User: What chemical problem does the DUF6957 domain-containing protein from Alteromonadales pose for a 79-residue minibinder?

Target: MKTTPTAHLNNLVSAFNHEGDLFDAGCDECDIDLYKSKSRKLFPYKSICVVKSWMWWDFEVTEEQSSLLKQNGQHASLIKADNVIDDETGRFRSGDWVRSSPLVSFTENCIFETQNTVYLLVGKGSRKTVSLDTAIAFV

Starting binder: NLNDMKKIKKADDLEELDESEEKVEKRIDDIVEEAKKNPNDKNIMKLTKKLSKILRYHYAPSLQKKVISAFEKFAKLLQ

The two are predicted to dock like this:
């Protein structure tokens, strides 16, 4: 069932403006080098993007959509982060916001792997559920 | 929608467009003014997609805030 235009707009605003619940994940700043080293061992061919002020979005999907993600080794979650600390590819400048592709794996309570990029989550973050329409609005 | 699922799978592969922040801010303002002139559902949703595209290709925090403010204005226009 499609949402109304007004509901869709309100969902977009809410996704960016409303904080989710505190989510007990992320590493301390003093451990960044440790977890970058672990990430390189786990995923030697993926770039690392270190982020703060992150929010974990779970997005609502149908069973069919979930099956499509799982066929690709993905889950219906992504990271929206408002403060890139360091991106080794140079695609994001310090202070940029970023949105990841869907989760492939989450390890060590801070290593958020996606298909092309490992996001190292630093500091406290939050978690909330958003609609699929919201998650894809800017892709 | 399979096309939408394909796009979200590759969201972090996009590169920022080489466009000045000032130029993008003006484009957002122009989109908001167009919405005020023609606030019907079809036009507002078309313009919402244009604003969402700005978020896709521009990672400056100031632009994110400006687009979200524009979404709020669009929601009021549809009331």
């Amino acid at each position: 069932m499609k949402t109304t235009p007004t509901a869709h707009l309100n969902n977009l605003v809410s996704a960016f403006n409303h904080e989710g619940d505190l989510f007990d994940a992320g590493c301390d700043e003093c451990d960044i080098d440790l977890y970058k080293s672990k990430s390189r061992k786990l995923f030697p061919y993926k770039s690392i993007c270190v982020v703060k002020s992150w929010m974990w979005w779970d997005f609502e999907v149908t069973e069919e959509q979930s099956s499509l993600l799982k066929q690709n080794g993905q889950h219906a979650s992504l990271i929206k982060a408002d403060n890139v600390i360091d991106d080794e590819t140079g695609r994001f400048r310090s202070g940029d916001w970023v949105r990841s592709s869907p989760l492939v794996s989450f390890t060590e309570n801070c290593i958020f792997e996606t298909q092309n990029t490992v996001y190292l989550l630093v500091g406290k973050g939050s978690r909330k559920t958003v609609s699929l329409d919201t998650a894809i609005a800017f892709v | 929608n399979l096309n939408d699922m394909k796009k979200i799978k590759k969201a972090d592969d996009l590169e920022e467009l080489d466009e000045s922040e000032e130029k993008v801010e003006k484009r957002i303002d122009d989109i908001v003014e167009e919405a005020k002139k023609n606030p019907n559902d079809k036009n507002i949703m078309k313009l919402t997609k244009k604003l969402s595209k700005i978020l896709r290709y521009h990672y400056a925090p100031s632009l994110q805030k400006k687009v979200i403010s524009a979404f709020e204005k669009f929601a009021k226009l549809l009331q």

Expert: The site mixes hydrophobic side chains on helices with loops bearing aromatic, polar and charged groups. A binder has to cover the oily patches while satisfying any polar groups it buries. All structures and binding changes here come from a computational model, not from measurement.

User: The first design makes D4→E and I8→K in binder helix 1. D4 rests against target I136, and I8 sits among target F59, L78, A135 and I136. What happens?

Expert: Predicted binding is about unchanged, so the start remains the working design. The binder shifts, and neither new residue keeps a steady contact. Lysine is a poor chemical match for that hydrophobic pocket, and the contacts don't explain why the shift costs so little.

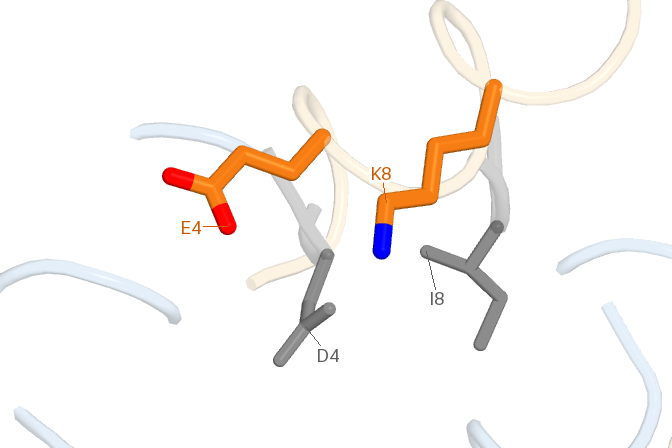
I8→K and D4→E, with the old binder laid onto the new pose and no target residue near enough to draw; close-ups show old side chains in gray, new ones in orange and target residues in blue. These views use one predicted model apiece and draw its polar contacts as dashes; the description keeps to bonds found in a majority of the models.

User: What about A11→V with D12→N? Binder A11 grazes target V139, while D12 hydrogen-bonds to target S101, T114 and Y119.

Expert: The calculation finds little difference, and neither is kept. V11 leans on target V139, but N12 loses the hydrogen bonds and only brushes target N116. The network seems to need aspartate, though this design shows no net penalty for losing it.

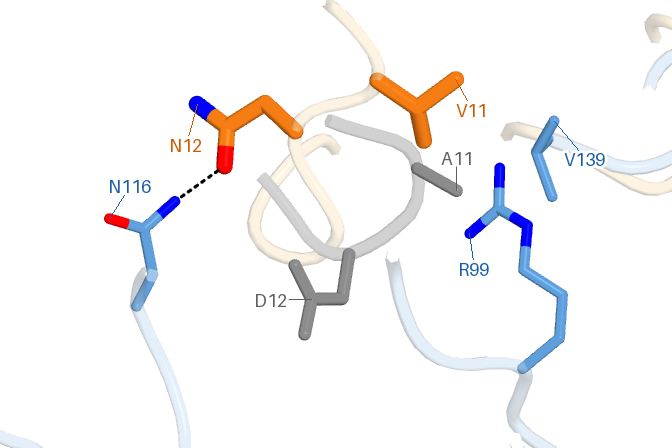
D12→N and A11→V near target R99, N116 and V139, with the old binder laid onto the new pose.

User: Take K7→E, L14→Q and S52→D. K7 touches target V139, loop residue L14 skims target R91, and S52 in helix 3 meets target F138.

Expert: The set is predicted to impair binding. E7 still touches V139, Q14 makes a backbone hydrogen bond to R91, and D52 moves to target A137. A carboxylate beside nonpolar residues may be costly to strip of water, but the substitutions can't be separated.

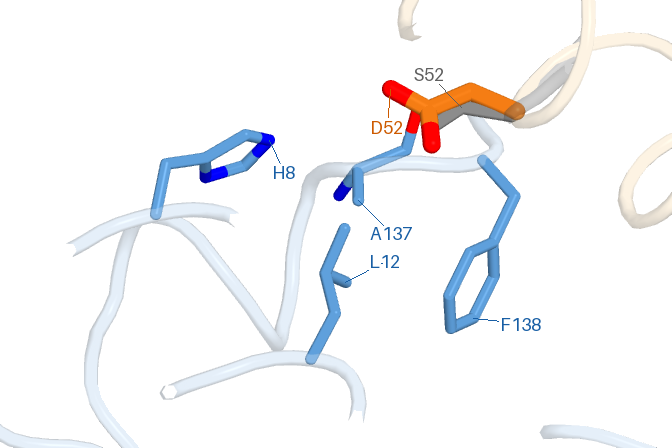
S52→D beside target H8, L12, A137 and F138.

User: And S52→N, Y59→F and P61→K? Besides that S52 contact, loop residue Y59 lies against target F92, D96 and W97, and P61 in helix 4 hardly reaches target G95, D96 and W97.

Expert: This combination is favored by the calculation and becomes the working design. N52 contacts both A137 and F138, and K61 reaches target D82. Binder F59 keeps F92, D96 and the backbone hydrogen bond to W97. A neutral amide with more reach and a lysine near an acid are both plausible contributors.

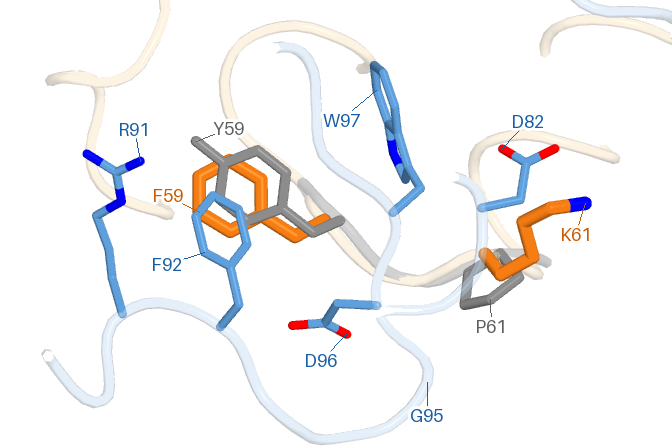
Y59→F and P61→K with target D82, R91, F92, G95, D96 and W97.

User: How do D41→F, F59→V and F71→W fare? D41 in helix 3 touches target P5, binder F59 covers target F92 and D96, and F71 in helix 4 meets target L9 and L12.

Expert: They are computed to be unfavorable and are dropped. F41 and V59 keep the old partners, and W71 spreads onto target V13, F16 and F138. Meanwhile binder I8 loses target L78, and D12 rearranges its contacts. The bulkier indole may alter how the binder sits.

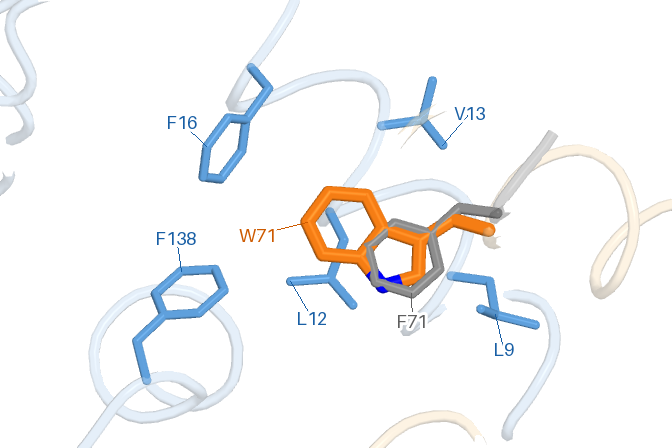
F71→W among target L9, L12, V13, F16 and F138.

User: Consider I8→V with L55→Q. I8 fills the pocket of target F59, L78, P102, A135 and I136, and L55 in helix 3 nestles against target F16, W97 and F138.

Expert: The calculation disfavors the pair. V8 loses L78 and A135 while picking up target V139, and Q55 retains only F16. A polar amide probably suits that aromatic cluster less well than leucine, although the shorter valine may contribute.

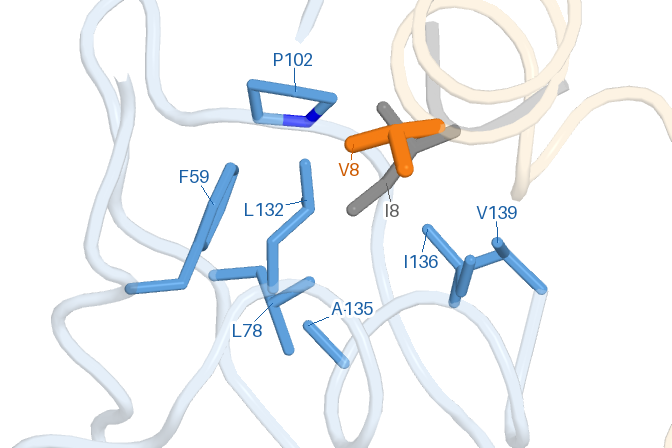
I8→V with target F59, L78, P102, L132, A135, I136 and V139.

User: What follows from F59→Y and F74→L? Binder F59 lies on target F92 and D96, and F74 in helix 4 on target L9.

Expert: Together they are predicted to impair binding. Both keep their partners, but binder L14 loses its backbone bond to target R91, and E16 its salt bridge to target R93. The local contacts offer no clear cause.

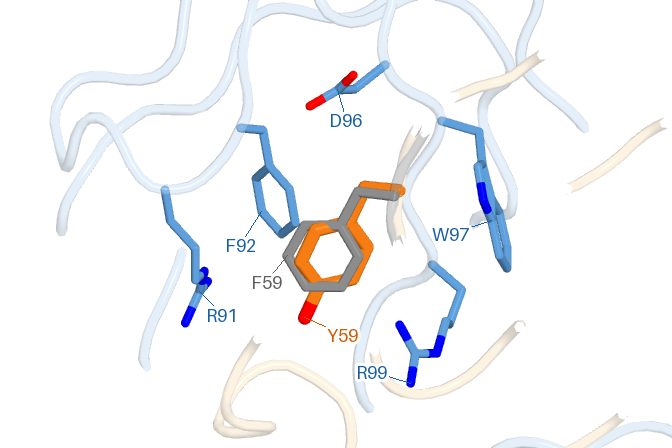
F59→Y near target R91, F92, D96, W97 and R99.

User: Suppose M5→F joins R56→A. M5 in helix 1 touches target Q65 and L69. R56 in helix 3 lies along target F138 and V139 and hydrogen-bonds to the V139 backbone.

Expert: The computed effect is neutral, so the working design stays. F5 adds target L68 and L132, while A56 keeps only F138. Extra hydrophobic contact may offset the lost bond, or neither change may matter much.

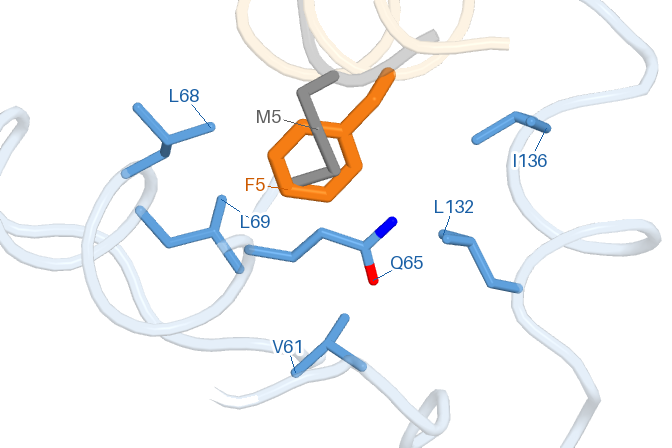
M5→F with target V61, Q65, L68, L69, L132 and I136.

User: What about D12→Q and D13→W in helix 1? D12 bonds to target S101, T114 and Y119, and D13 to target N116.

Expert: These substitutions are disfavored by the calculation. Q12 trades the network for a hydrogen bond to N116, W13 rests on target R91, and binder I8 slips from target L78 and A135. Since asparagine lost the same network without a net penalty, glutamine's length or tryptophan's bulk may matter too.

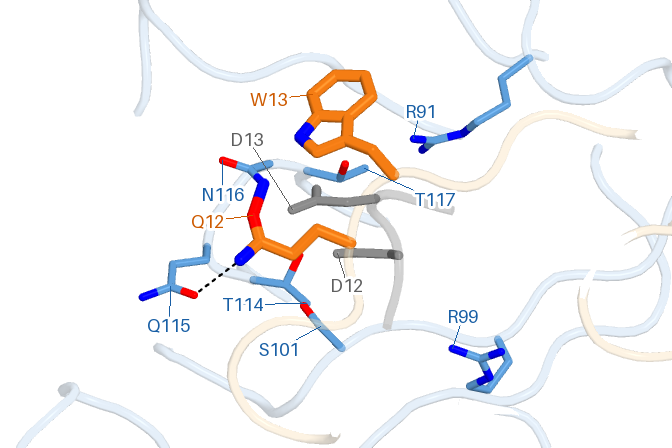
D12→Q and D13→W with target R91, R99, S101, T114, Q115, N116 and T117.

User: Now pair A11→V with K61→L. A11 just brushes target R99, S100, S101 and V139, and K61 contacts target D82.

Expert: This is computed to be strongly unfavorable, and the model cannot place the binder with confidence. A11→V was tolerated in another combination, so suspicion falls on putting leucine beside an acid. The starting design managed with proline there, however, so lost charge is unlikely to be the whole explanation.

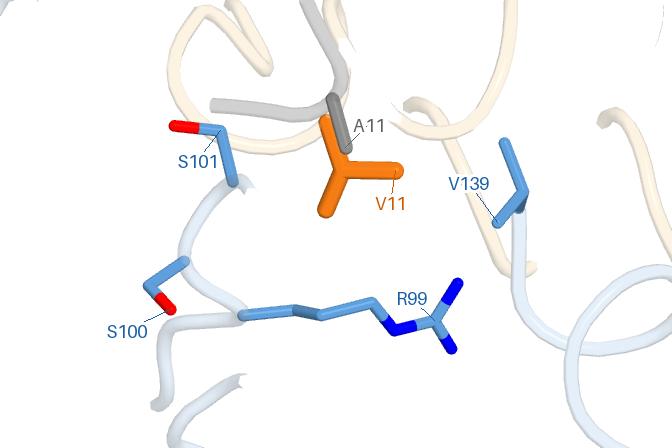
A11→V near target R99, S100, S101 and V139.

User: How about I8→W and F59→D? I8 occupies the pocket around target L78 and I136, and binder F59 adjoins target F92 and D96.

Expert: The design is predicted to impair binding. W8 keeps the pocket contacts and adds target V139, but binder D12 loses several of its own. D59 forms a salt bridge with target R91 while sitting close to the negative D96. Crowding and repulsion are both reasonable suspects.

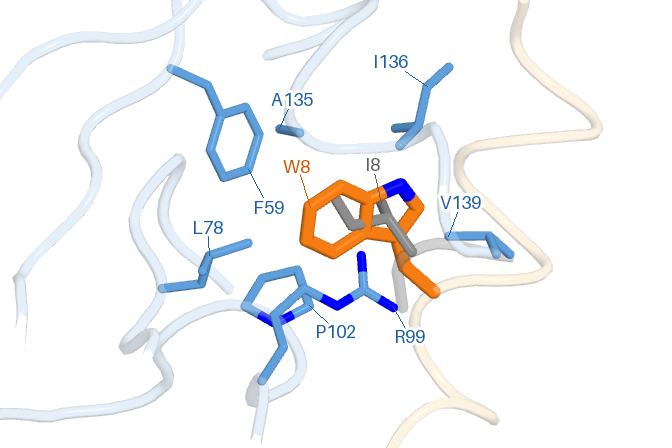
I8→W among target F59, L78, R99, P102, A135, I136 and V139.

User: Take K9→Q with L14→N. K9 in helix 1 only skims the area around target L68, L69 and Q74, and L14 makes a backbone bond to target R91.

Expert: Predicted binding hardly moves, and neither is adopted. Q9 hydrogen-bonds to Q74 and the L68 backbone, and N14 preserves the R91 bond. The new bonds may simply replace ones made with water.

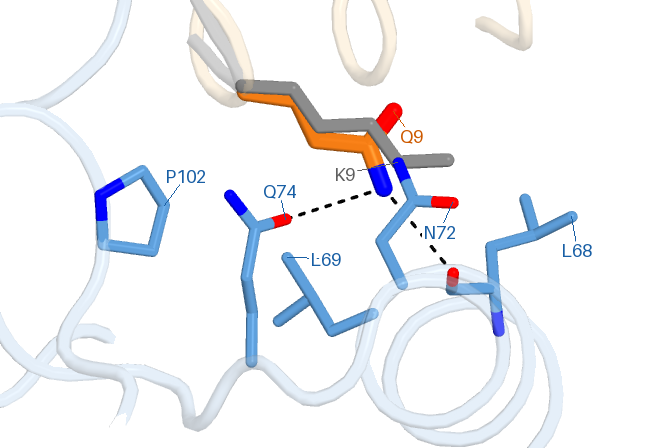
K9→Q with target L68, L69, N72, Q74 and P102.

User: What if F59→Y comes with F71→V? Binder F59 touches target F92 and D96, and F71 touches target L9 and L12.

Expert: The calculation rates this level with the working design, which stays. Y59 keeps the same partners, and V71 adds target V13. Position 71 apparently needs no ring. Tyrosine's tolerance here also hints that F74→L contributed to the earlier loss.

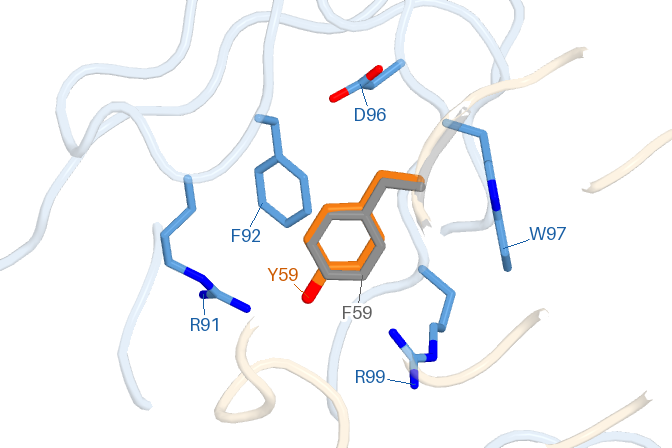
F59→Y beside target R91, F92, D96, W97 and R99.

User: And K7→E with L55→K? K7 grazes target V139, and L55 sits against target F16, W97 and F138.

Expert: The pair is predicted to impair binding severely, and no reliable bound arrangement emerges. Burying a charge in the aromatic cluster is a likely cause, consistent with the glutamine result. K7→E also appeared in another disfavored design, though, so it may share responsibility.

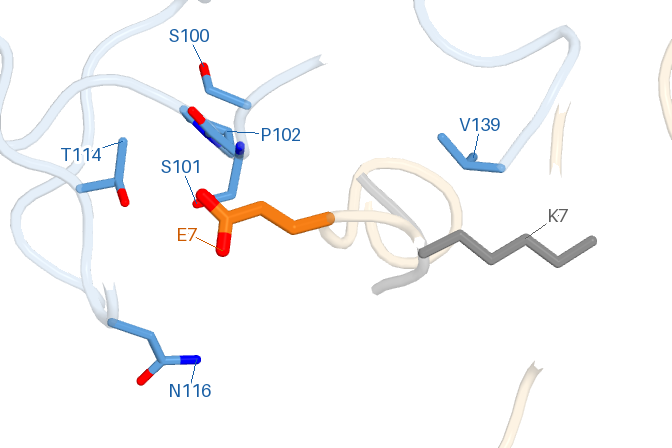
K7→E near target S100, S101, P102, T114, N116 and V139, with the variant laid onto the earlier design's pose.

User: Consider I8→L and L14→I. I8 contacts target F59, L78, P102, A135 and I136, and L14 has its backbone bond to target R91.

Expert: These are computed to be favorable, and both enter the working design. L8 retains target F59, P102 and I136, while I14 keeps the R91 bond and reaches target V139. Leucine touches less of the pocket, so the gain may come from its fit in a helix or from the added contact of I14.

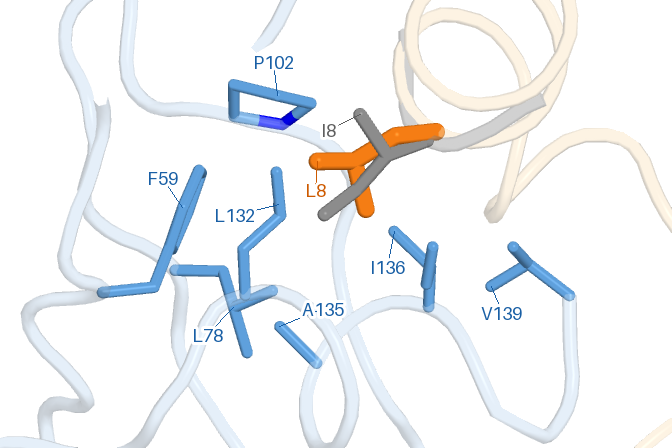
I8→L with target F59, L78, P102, L132, A135, I136 and V139.

User: What do E16→P and E72→K do? Loop residue E16 lies near the like charge of target D96. E72 in helix 4 touches target V13 and hydrogen-bonds to target N17.

Expert: They leave predicted binding about the same and are not retained. P16 settles on target R91 and F92, while K72 keeps V13 but loses N17. Relief of repulsion may balance the lost bond.

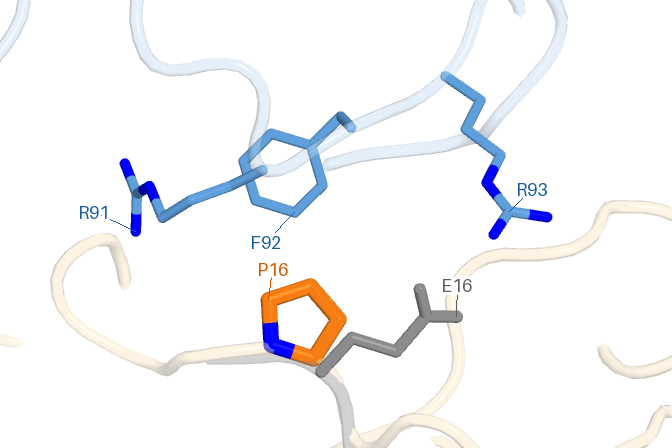
E16→P beside target R91, F92 and R93.

User: How do F71→Y and A75→L fare in helix 4? F71 meets target L9 and L12, and A75 scarcely reaches target L9 and N10.

Expert: The calculation favors them, and the working design takes both. Y71 keeps the same partners, and L75 extends across target T6, L9 and N10. Leucine plausibly covers helix surface that alanine left open, although its effect isn't isolated from tyrosine's.

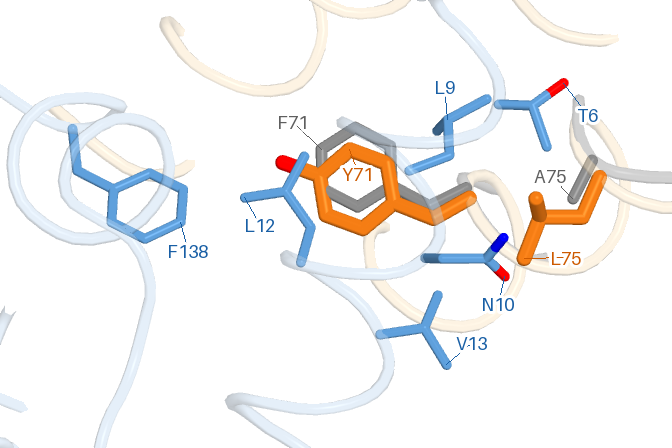
F71→Y and A75→L with target T6, L9, N10, L12, V13 and F138.

User: Take R56→Y and F59→K. R56 contacts target F138 and V139, bonding to the V139 backbone, and binder F59 covers target F92 and D96.

Expert: The result is computed to be unfavorable. Y56 keeps the packing but loses the hydrogen bonds. K59 retains its neighbors, yet binder H58 loses its backbone bond to target W97. Alanine was tolerated at 56, so ring bulk or a disturbed loop seems likelier than the missing arginine alone.

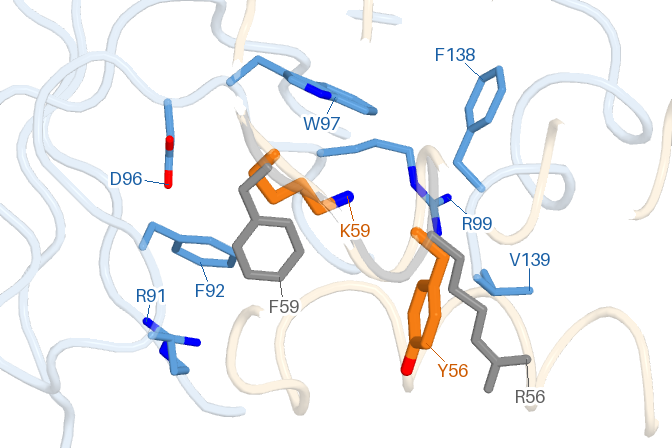
F59→K and R56→Y with target R91, F92, D96, W97, R99, F138 and V139.

User: And N52→Y with R56→W? N52 hydrogen-bonds to target H8 and touches A137 and F138, while R56 lies along target F138 and V139.

Expert: This design is heavily disfavored by the calculation. Y52 gains target L12 but loses the H8 bond, and W56 leaves F138 and V139 for target R99. Large rings on neighboring helical turns probably crowd the target's C-terminal end.

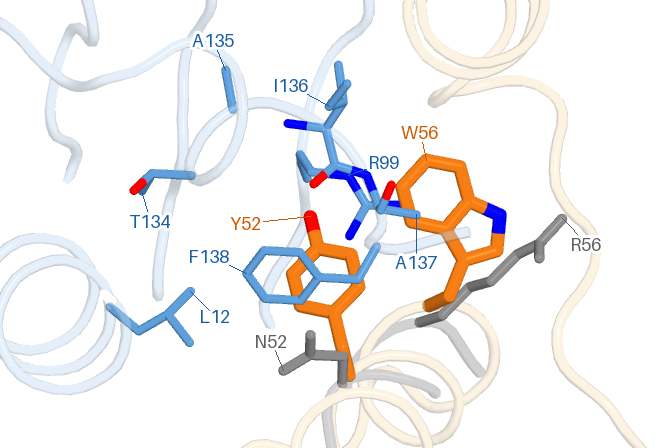
N52→Y and R56→W with target L12, R99, T134, A135, I136, A137 and F138.

User: Which design is best overall?

Expert: It is the working design carrying I8→L, L14→I, S52→N, Y59→F, P61→K, F71→Y and A75→L. It is predicted to improve binding greatly over the start, with a confidently modelled interface.

Final binder: NLNDMKKLKKADDIEELDESEEKVEKRIDDIVEEAKKNPNDKNIMKLTKKLNKILRYHFAKSLQKKVISAYEKFLKLLQ

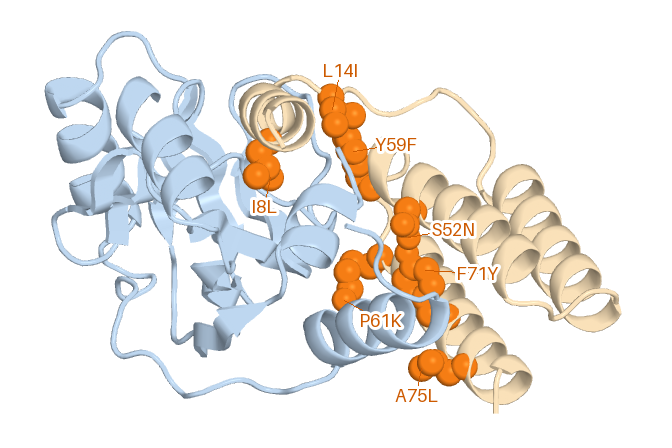
The whole final complex, with the target in pale blue, the binder in pale orange and side chains that differ from the start as orange spheres.

User: What does this target want from a binder?

Expert: The predictions favor medium-sized hydrophobic side chains on its oily patches: binder L8 against target F59, P102 and I136, L55 against target F16, W97 and F138, and L75 along the target's first helix, beside Y71. Binder I14 and F59 make backbone bonds to target R91 and W97, with phenylalanine or tyrosine the best-supported choices at 59.

At polar positions, the favored design has binder N52 bonding to target H8, K61 pairing with target D82, and D12 bonding to target S101, T114 and Y119.

The calculation argues against polar or charged residues at binder 55, aspartate or tyrosine at 52, large rings at 56, leucine at 61, glutamate at 7, and tryptophan at 8 or 71. Every substitution came with others, so these preferences are inferences from combinations.